Student: The target is a putative thioredoxin from Halieaceae: MSFKRHWLALLLLLLGFSVQAESVKEGQLAPALNLPLLGARADESMSLEALRGKVVYLDFWASWCGPCRLSFPQLEALRQELGPRGFEVLAVNVDEFEDDALAFLDAIPVTYPVVRDADADSPARYGILGMPTGLLLDREGVVKRVHQGYRRSDGEKLRKEIVQLLESTE

The starting nanobody is: EVQLVESGGGLVQPGGSLTLSCAASGFDFRIFYMAWYRQAPGKKRELVAGIDDSGRARYMDSVKGRFTISRDNAKNSVYLQMNSLRAEDTAVYYCAAARRSSFARRYWGQGTLVTVSS

This is the structural model for those sequences.
């Protein structure tokens, strides 16, 4: 076992970026994340650690992501309905131009926290290959579901998954 | 292996001009969004200009009309023509590449220093 672990570490170093991070899987603790809020409150930050105790949908998005226009209103509705029970959304923006992200939010306003990853470093740490990608975390920050893409019917499925997590730890 | 190599930085007087170049390798340059960022001492890195795979350019407000981004797909290169330079343009300039359609992460060059000083 120890010999294989040493080879895996060397292999990762030799292969560079393309194999640097594996996709985060169900059952794993989500990697740490602490980023400034998007827009006027950018001197404030939000972290996954600050959200421990809540069921969290961690959403990676950009203004150029077509399905994100569909997901945002549904996530807002879920947050309004289930927030009092301990559900939260944390949306991570990776737009090149902050103004594009702000224009998106002007058109599709939400009340959940949105943080800005101006260097777009967090997707690599989470192994995110496409957008949108959402991770559903339990109250301890453990990944319970990975949602790739977003379709209109996904809101109902996600709601059931959130309620299950809220009920299993209440 | 993705590589982005900037060149063309240097010392220039206010009102002067400078052309930055970025040579790219290790990916299909034709389908990538290319950008220039800059970082002044003690400040956060900020986007200066970007150019998509169709050649559409966008600029931060403070450089519009003075800077021009362009790309040459045959040479796998992106350029930043900087005119009417000001002291506040002093920074390390970074080339960046991203594939928007399925990939959020950016690749970064090592940077080239531009100093605008009398």
């Amino acid at each position: 076992m120890s010999f294989k672990r040493h080879w895996l570490a060397l292999l990762l170093l030799l292969l560079g970026f393309s194999v640097q991070a594996e996709s985060v899987k169900e059952g794993q603790l989500a990697p740490a994340l602490n980023l400034p809020l998007l827009g006027a409150r950018a001197d404030e930050s939000m972290s996954l650690e600050a959200l421990r105790g809540k069921v969290v949908y961690l959403d990676f998005w950009a203004s150029w992501c077509g399905p994100c226009r569909l997901s945002f209103p549904q996530l807002e509705a879920l947050r309004q309905e289930l927030g009092p029970r301990g559900f939260e959304v944390l949306a991570v923006n990776v737009d090149e131009f902050e103004d594009d992200a702000l224009a998106f939010l002007d058109a599709i306003p939400v009340t959940y926290p949105v943080v800005r990853d101006a260097d777009a470093d967090s997707p690599a740490r989470y192994g995110i290959l496409g957008m949108p990608t959402g991770l559903l975390l339990d109250r301890e920050g453990v990944v319970k579901r990975v949602h790739q893409g977003y379709r209109r019917s996904d809101g109902e499925k996600l709601r059931k998954e959130i309620v299950q997590l809220l009920e299993s730890t209440e | 292996e993705v590589q982005l190599v900037e060149s063309g930085g240097g010392l220039v007087q206010p009102g002067g001009s400078l052309t930055l170049s970025c040579a790219a390798s290790g990916f299909d340059f034709r389908i990538f969004y290319m950008a220039w960022y800059r970082q002044a001492p003690g400040k956060k890195r900020e986007l200066v200009a970007g150019i998509d795979d169709s050649g559409r350019a966008r600029y931060m407000d403070s450089v519009k009309g003075r800077f021009t981004i362009s790309r040459d797909n045959a040479k796998n290169s992106v350029y930043l023509q900087m005119n009417s330079l000001r002291a506040e343009d002093t920074a390390v300039y970074y080339c960046a590449a991203a594939r928007r359609s399925s990939f959020a992460r950016r690749y970064w060059g090592q940077g080239t220093l531009v100093t605008v000083s009398s």

Tutor: All structures and binding changes here are computational predictions, not observations.

Student: Would R106L, numbering sequentially along the nanobody, be a step backward?

Tutor: Yes, predicted binding worsens. In CDR3, R106 hydrogen-bonds to the backbone of target V94 and A118 and rests against A120. Leucine's side chain cannot form those bonds, which may be why the mutant has no reliable pose. The starting design remains the template, our best so far.

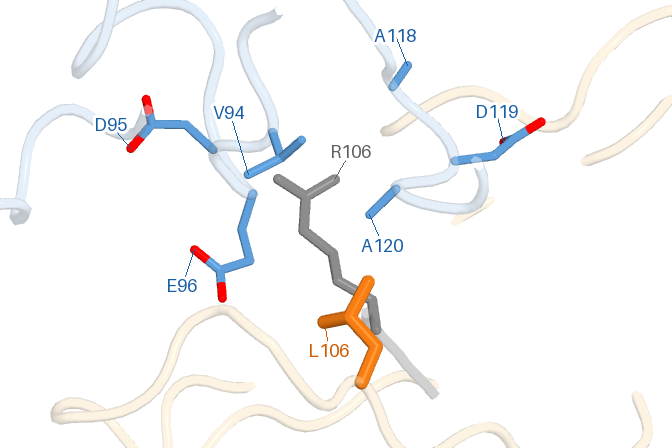
R106L near target V94, A118 and A120, with the old side chain gray, the new one orange and target residues blue. Throughout, dashed lines are the polar contacts of just the one model drawn; some don't hold up in repeat predictions, and the text doesn't count them.

Student: Would the R30S, Y33F, A104Y, R106A mutant be preferred over the template?

Tutor: No, the template is predicted to bind better. There, binder Y33 meets target E96 and binder A104 meets target M131, while R30 has no steady partner. The mutant cannot be placed confidently. Losing R106 again is plausibly costly, but no mutation is isolated.

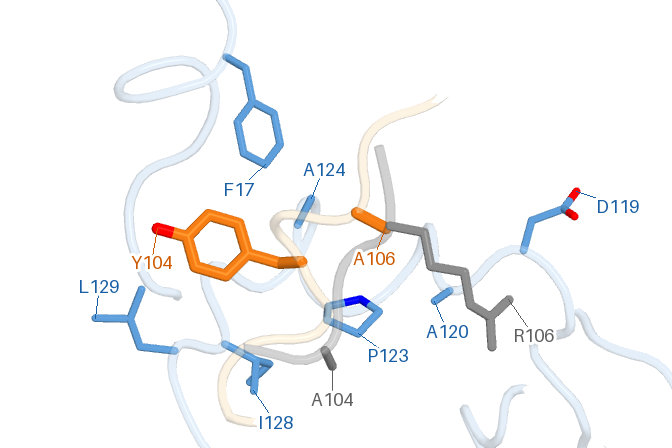
A104Y and R106A laid onto the template's pose, near target A120, P123 and L129.

Student: True or false: A98I strengthens binding.

Tutor: True, predicted binding improves. In CDR3, A98 only grazes target E96, whereas isoleucine packs against it, probably filling spare room. This mutant becomes the template.

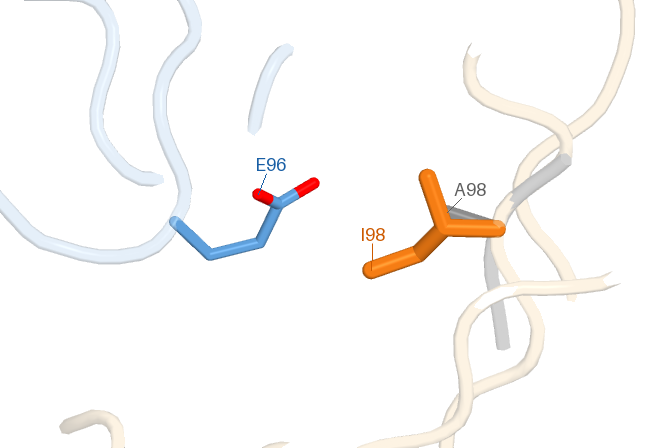
A98I beside target E96.

Student: Briefly: D28T, S102P, F103D and binding?

Tutor: A large predicted improvement, so all three carry forward. Binder S102 hardly reaches target L129 in the template, while P102 makes a backbone hydrogen bond with target M131. Position 103 trades target W64, V94, P123 and M131 for L129, and position 28 has no steady contact either way. Binder R100 and A104 gain packing against target E96 and V94, respectively. CDR3 may sit better overall, though no single mutation can take the credit.

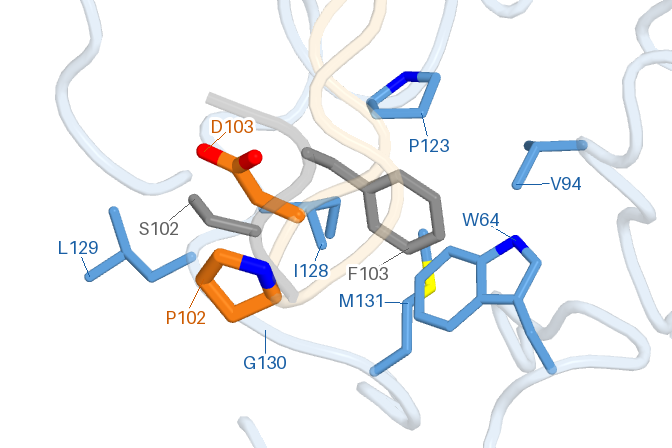
F103D and S102P among target W64, V94, L129 and M131.

Student: Would A104E set this binder back?

Tutor: Yes, modelled binding worsens sharply. Alanine sits against target W64 and V94; glutamate meets W64, G130 and M131 in a shifted pose, and framework R45 loses its salt bridge to target D119. This largely nonpolar patch probably accommodates a charge poorly.

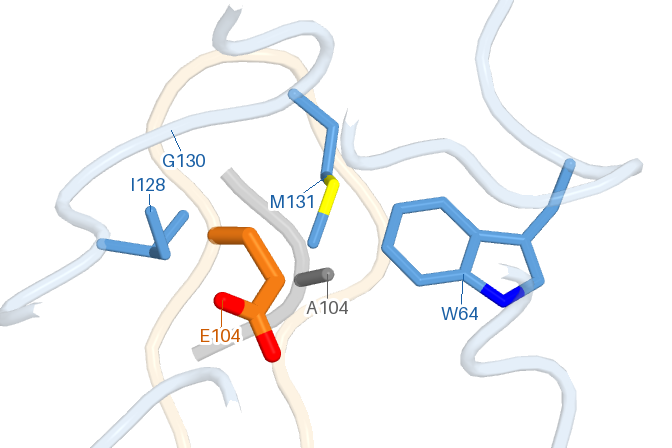
A104E near target W64, G130 and M131, with the old binder laid onto the new pose.

Student: Would D103V, A104Y and R106Y together beat the template?

Tutor: No, the template is expected to bind far better. V103 keeps the contact with target L129, and Y104 adds target P123, M131 and a backbone bond to L129. But Y106 retains only target A120, giving up arginine's salt bridge to E96 and hydrogen bond to V94. Binder R45 also loses its salt bridge. These losses may outweigh the added packing.

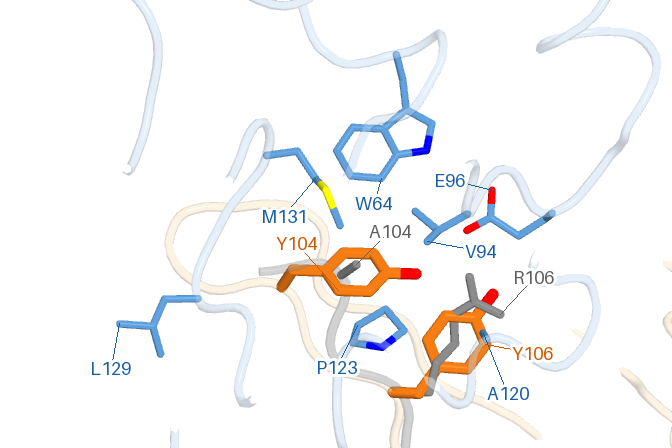
A104Y and R106Y near target W64, E96 and A120, with the old binder laid onto the new pose.

Student: True or false: D103V alone strengthens binding.

Tutor: False; predicted binding gets much weaker. Valine touches target I128 as well as L129, but binder P102 loses its backbone bond to target M131, and framework M60 leaves target F97. With these particular neighbors, aspartate may help position the loop.

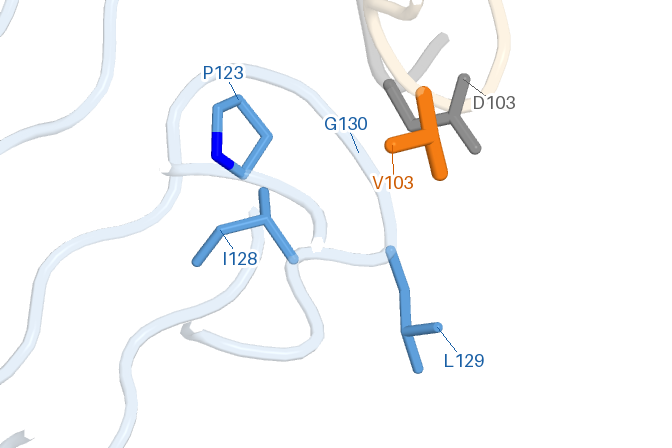
D103V beside target I128 and L129.

Student: Briefly: R58N and binding?

Tutor: It severely impairs predicted binding. In CDR2, R58 lies against target F97 and forms a salt bridge with target D100. Shorter, neutral asparagine probably cannot do both jobs, and no dependable pose emerges.

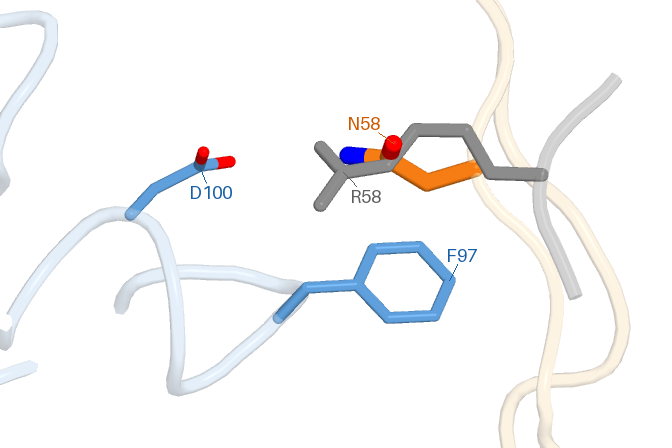
R58N beside target F97 and D100.

Student: Would A104V be a step backward?

Tutor: Yes, a large one in the predictions. Valine contacts target P123 and M131 instead of W64 and V94. Binder R105 gains a hydrogen bond to target I128's backbone, but binder P102 loses its own to M131. The branched side chain may unseat the loop.

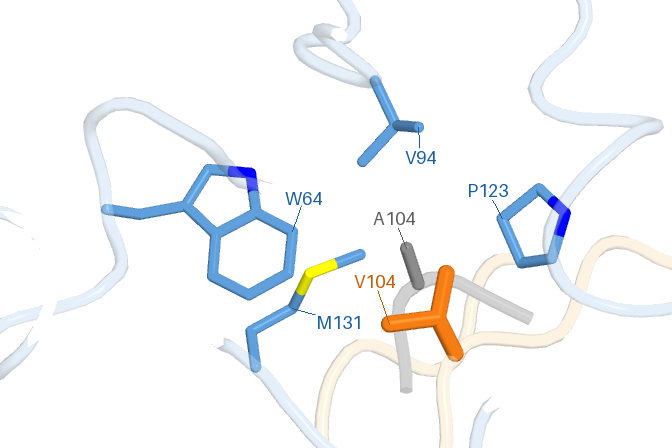
A104V among target W64, V94, P123 and M131.

Student: Would the G50L, R58H, I98P, S101I mutant be preferred?

Tutor: No, computed binding strongly favors the template. There, binder G50 skims target F97, R58 pairs with target D100, I98 meets target E96, and S101 meets target W64. Histidine may sacrifice the salt bridge and proline may distort CDR3, but without a trustworthy pose the cause stays open.

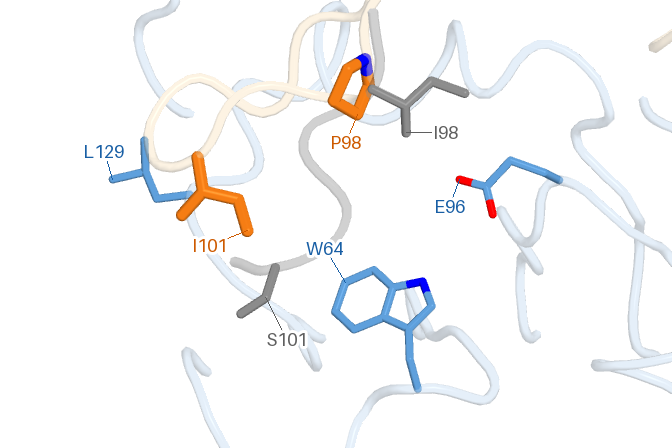
S101I and I98P laid onto the template's pose, near target W64, E96 and L129.

Student: True or false: combining F32Y, Y33L, D103V and R106D strengthens binding.

Tutor: False; expected binding is far weaker, and the pose is uncertain. In the template, CDR1's F32 and Y33 make little or no contact. D103V is already unfavorable alone, and R106D replaces a salt bridge with likely repulsion from target E96 and D119.

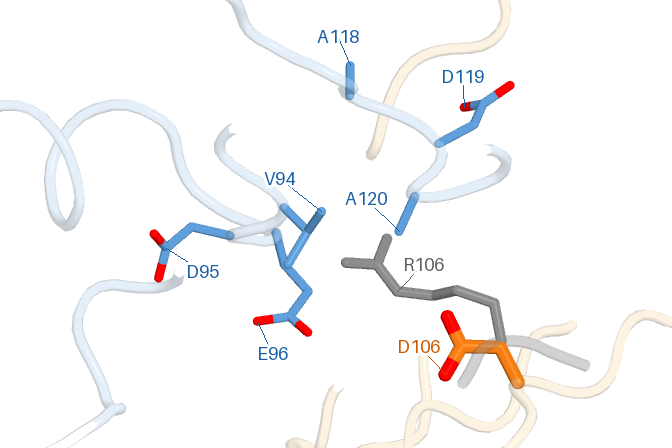
R106D laid onto the template's pose, near target V94, E96 and D119.

Student: Briefly: A104L and binding?

Tutor: A steep predicted decline. Leucine keeps target W64 but exchanges V94 for P123. As with valine, binder P102 loses its backbone bond and R100 its packing against target E96, suggesting that hydrophobic bulk alone is not enough.

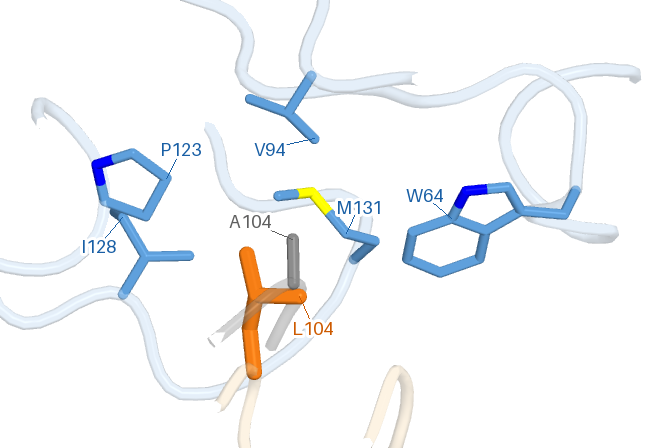
A104L among target W64, V94 and P123.

Student: Would D53R, R58K, R100N and P102F together be a setback?

Tutor: Yes, predicted binding worsens greatly, with no convincing pose. Binder D53 has no steady contact to lose. R100N removes the charge that pairs with target E96, R58K alters the group facing target F97 and D100, and P102F may disturb the backbone bond to target M131. Their effects cannot be separated.

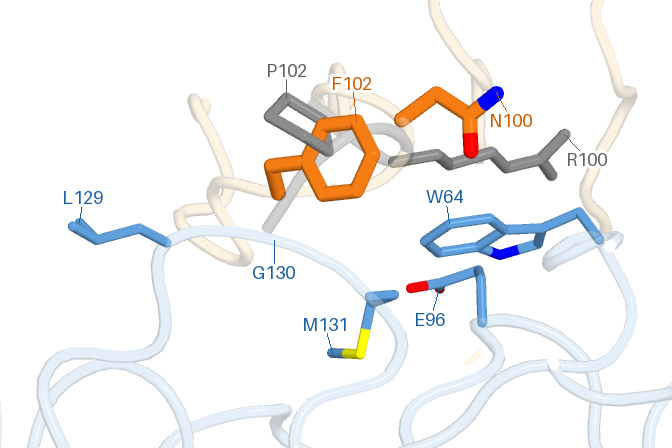
P102F and R100N near target W64, E96 and M131.

Student: Would the R58Y, I98E, P102L mutant engage the target better than the template?

Tutor: No, the template's modelled binding is far stronger. R58Y removes the charge facing target D100, I98E puts an acid beside target E96, and P102L may loosen the loop at target M131. These are inferences, since the mutant's pose is unresolved.

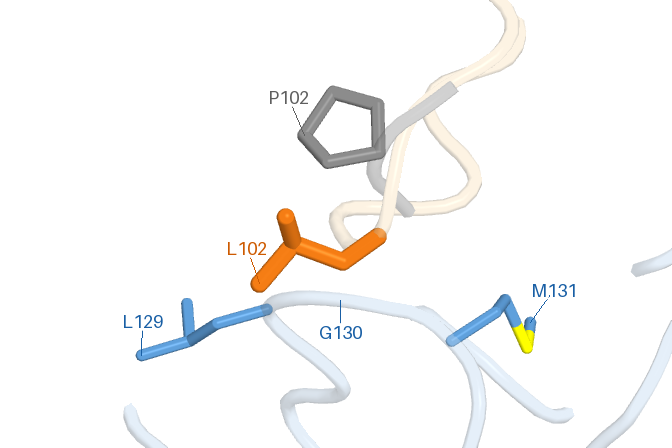
P102L laid onto the template's pose, near target L129, G130 and M131.

Student: True or false: R58Y alone strengthens binding.

Tutor: False; predicted binding falls sharply, again without a reliable pose. Tyrosine could in principle stack on target F97, but it cannot replace the salt bridge to target D100.

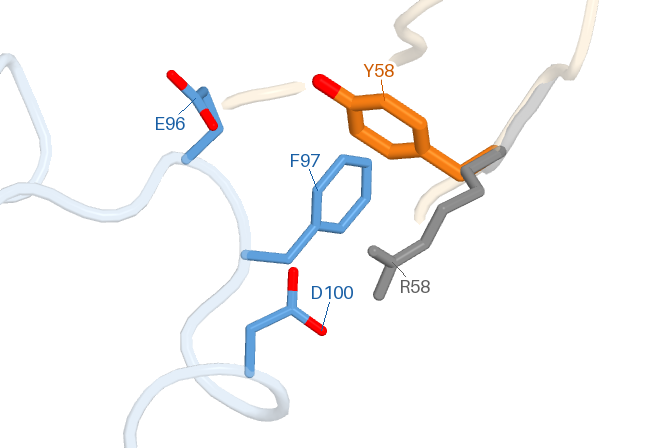
R58Y laid onto the template's pose, near target F97 and D100.

Student: Briefly: R100K, P102S, D103V, A104Y and binding?

Tutor: They improve predicted binding, giving a new template. Where alanine meets target W64 and V94, Y104 spans W64, P123, I128, G130 and M131, with a backbone bond to L129. K100 preserves the salt bridge to target E96 and S102 the backbone bond to target M131, while V103 only brushes target L129. Binder R105 gains a bond to L129's backbone, although R45 loses its salt bridge, I98 its packing and R106 its bond to target V94. Tyrosine's broad contact may help, but D103V and A104Y fare badly alongside R106Y, so the gain belongs to the combination.

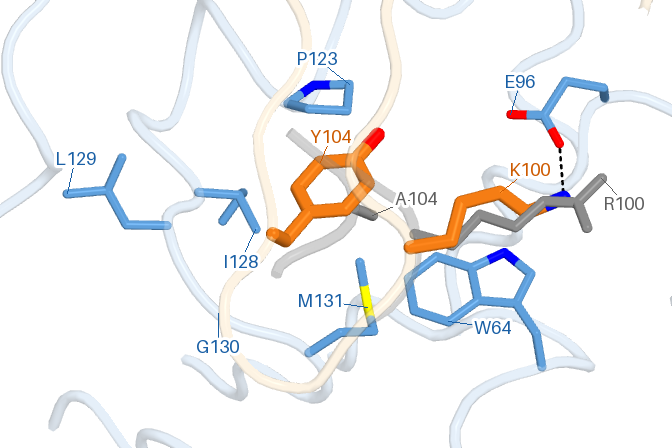
A104Y and R100K near target W64, E96, P123 and M131, with the old binder laid onto the new pose.

Student: Would I98L be a step backward?

Tutor: Yes, computed binding worsens greatly. Both side chains only graze target E96, so local contacts do not explain it. Binder R105 loses its bond to target L129, perhaps through a change in loop shape.

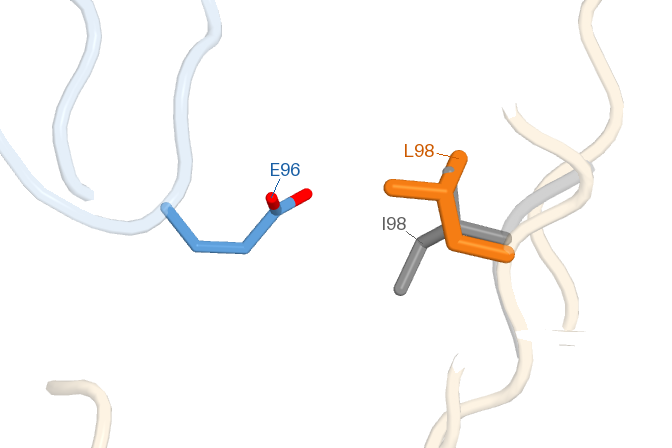
I98L beside target E96.

Student: Which design is best overall?

Tutor: The current template, carrying D28T, A98I, R100K, F103V and A104Y relative to the start. It has a confidently modelled interface and far better predicted binding: EVQLVESGGGLVQPGGSLTLSCAASGFTFRIFYMAWYRQAPGKKRELVAGIDDSGRARYMDSVKGRFTISRDNAKNSVYLQMNSLRAEDTAVYYCAAIRKSSVYRRYWGQGTLVTVSS

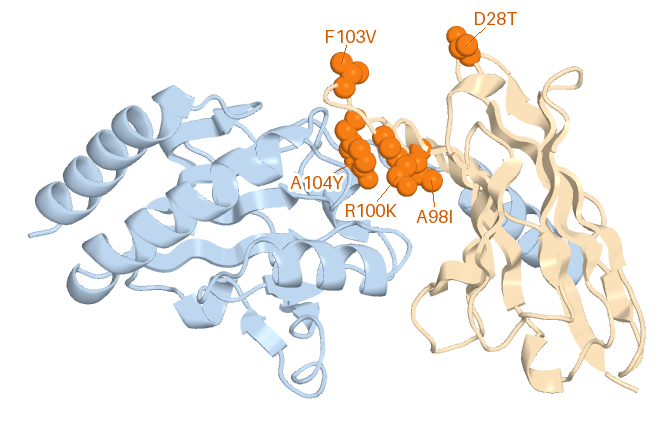
The final complex, with the target pale blue, the binder pale orange and side chains that differ from the start as orange spheres.

Student: What does this target want from a binder?

Tutor: The predictions favor positive charges facing its acids: arginine at binder position 58 for target D100 and F97, and arginine at 106 plus lysine or arginine at 100 for target E96. Binder Y33, L47, M60 and W108 supply surrounding packing.

They also favor isoleucine at 98 and a CDR3 backbone that bonds to target L129 and M131. At 104, tyrosine covers the nonpolar patch around target W64 when accompanied by binder K100, S102 and V103. With binder P102 and D103, alanine does far better than glutamate, valine or leucine.

They argue against replacing R58 or R106, swapping I98 for leucine, or judging a CDR3 mutation apart from its neighbors.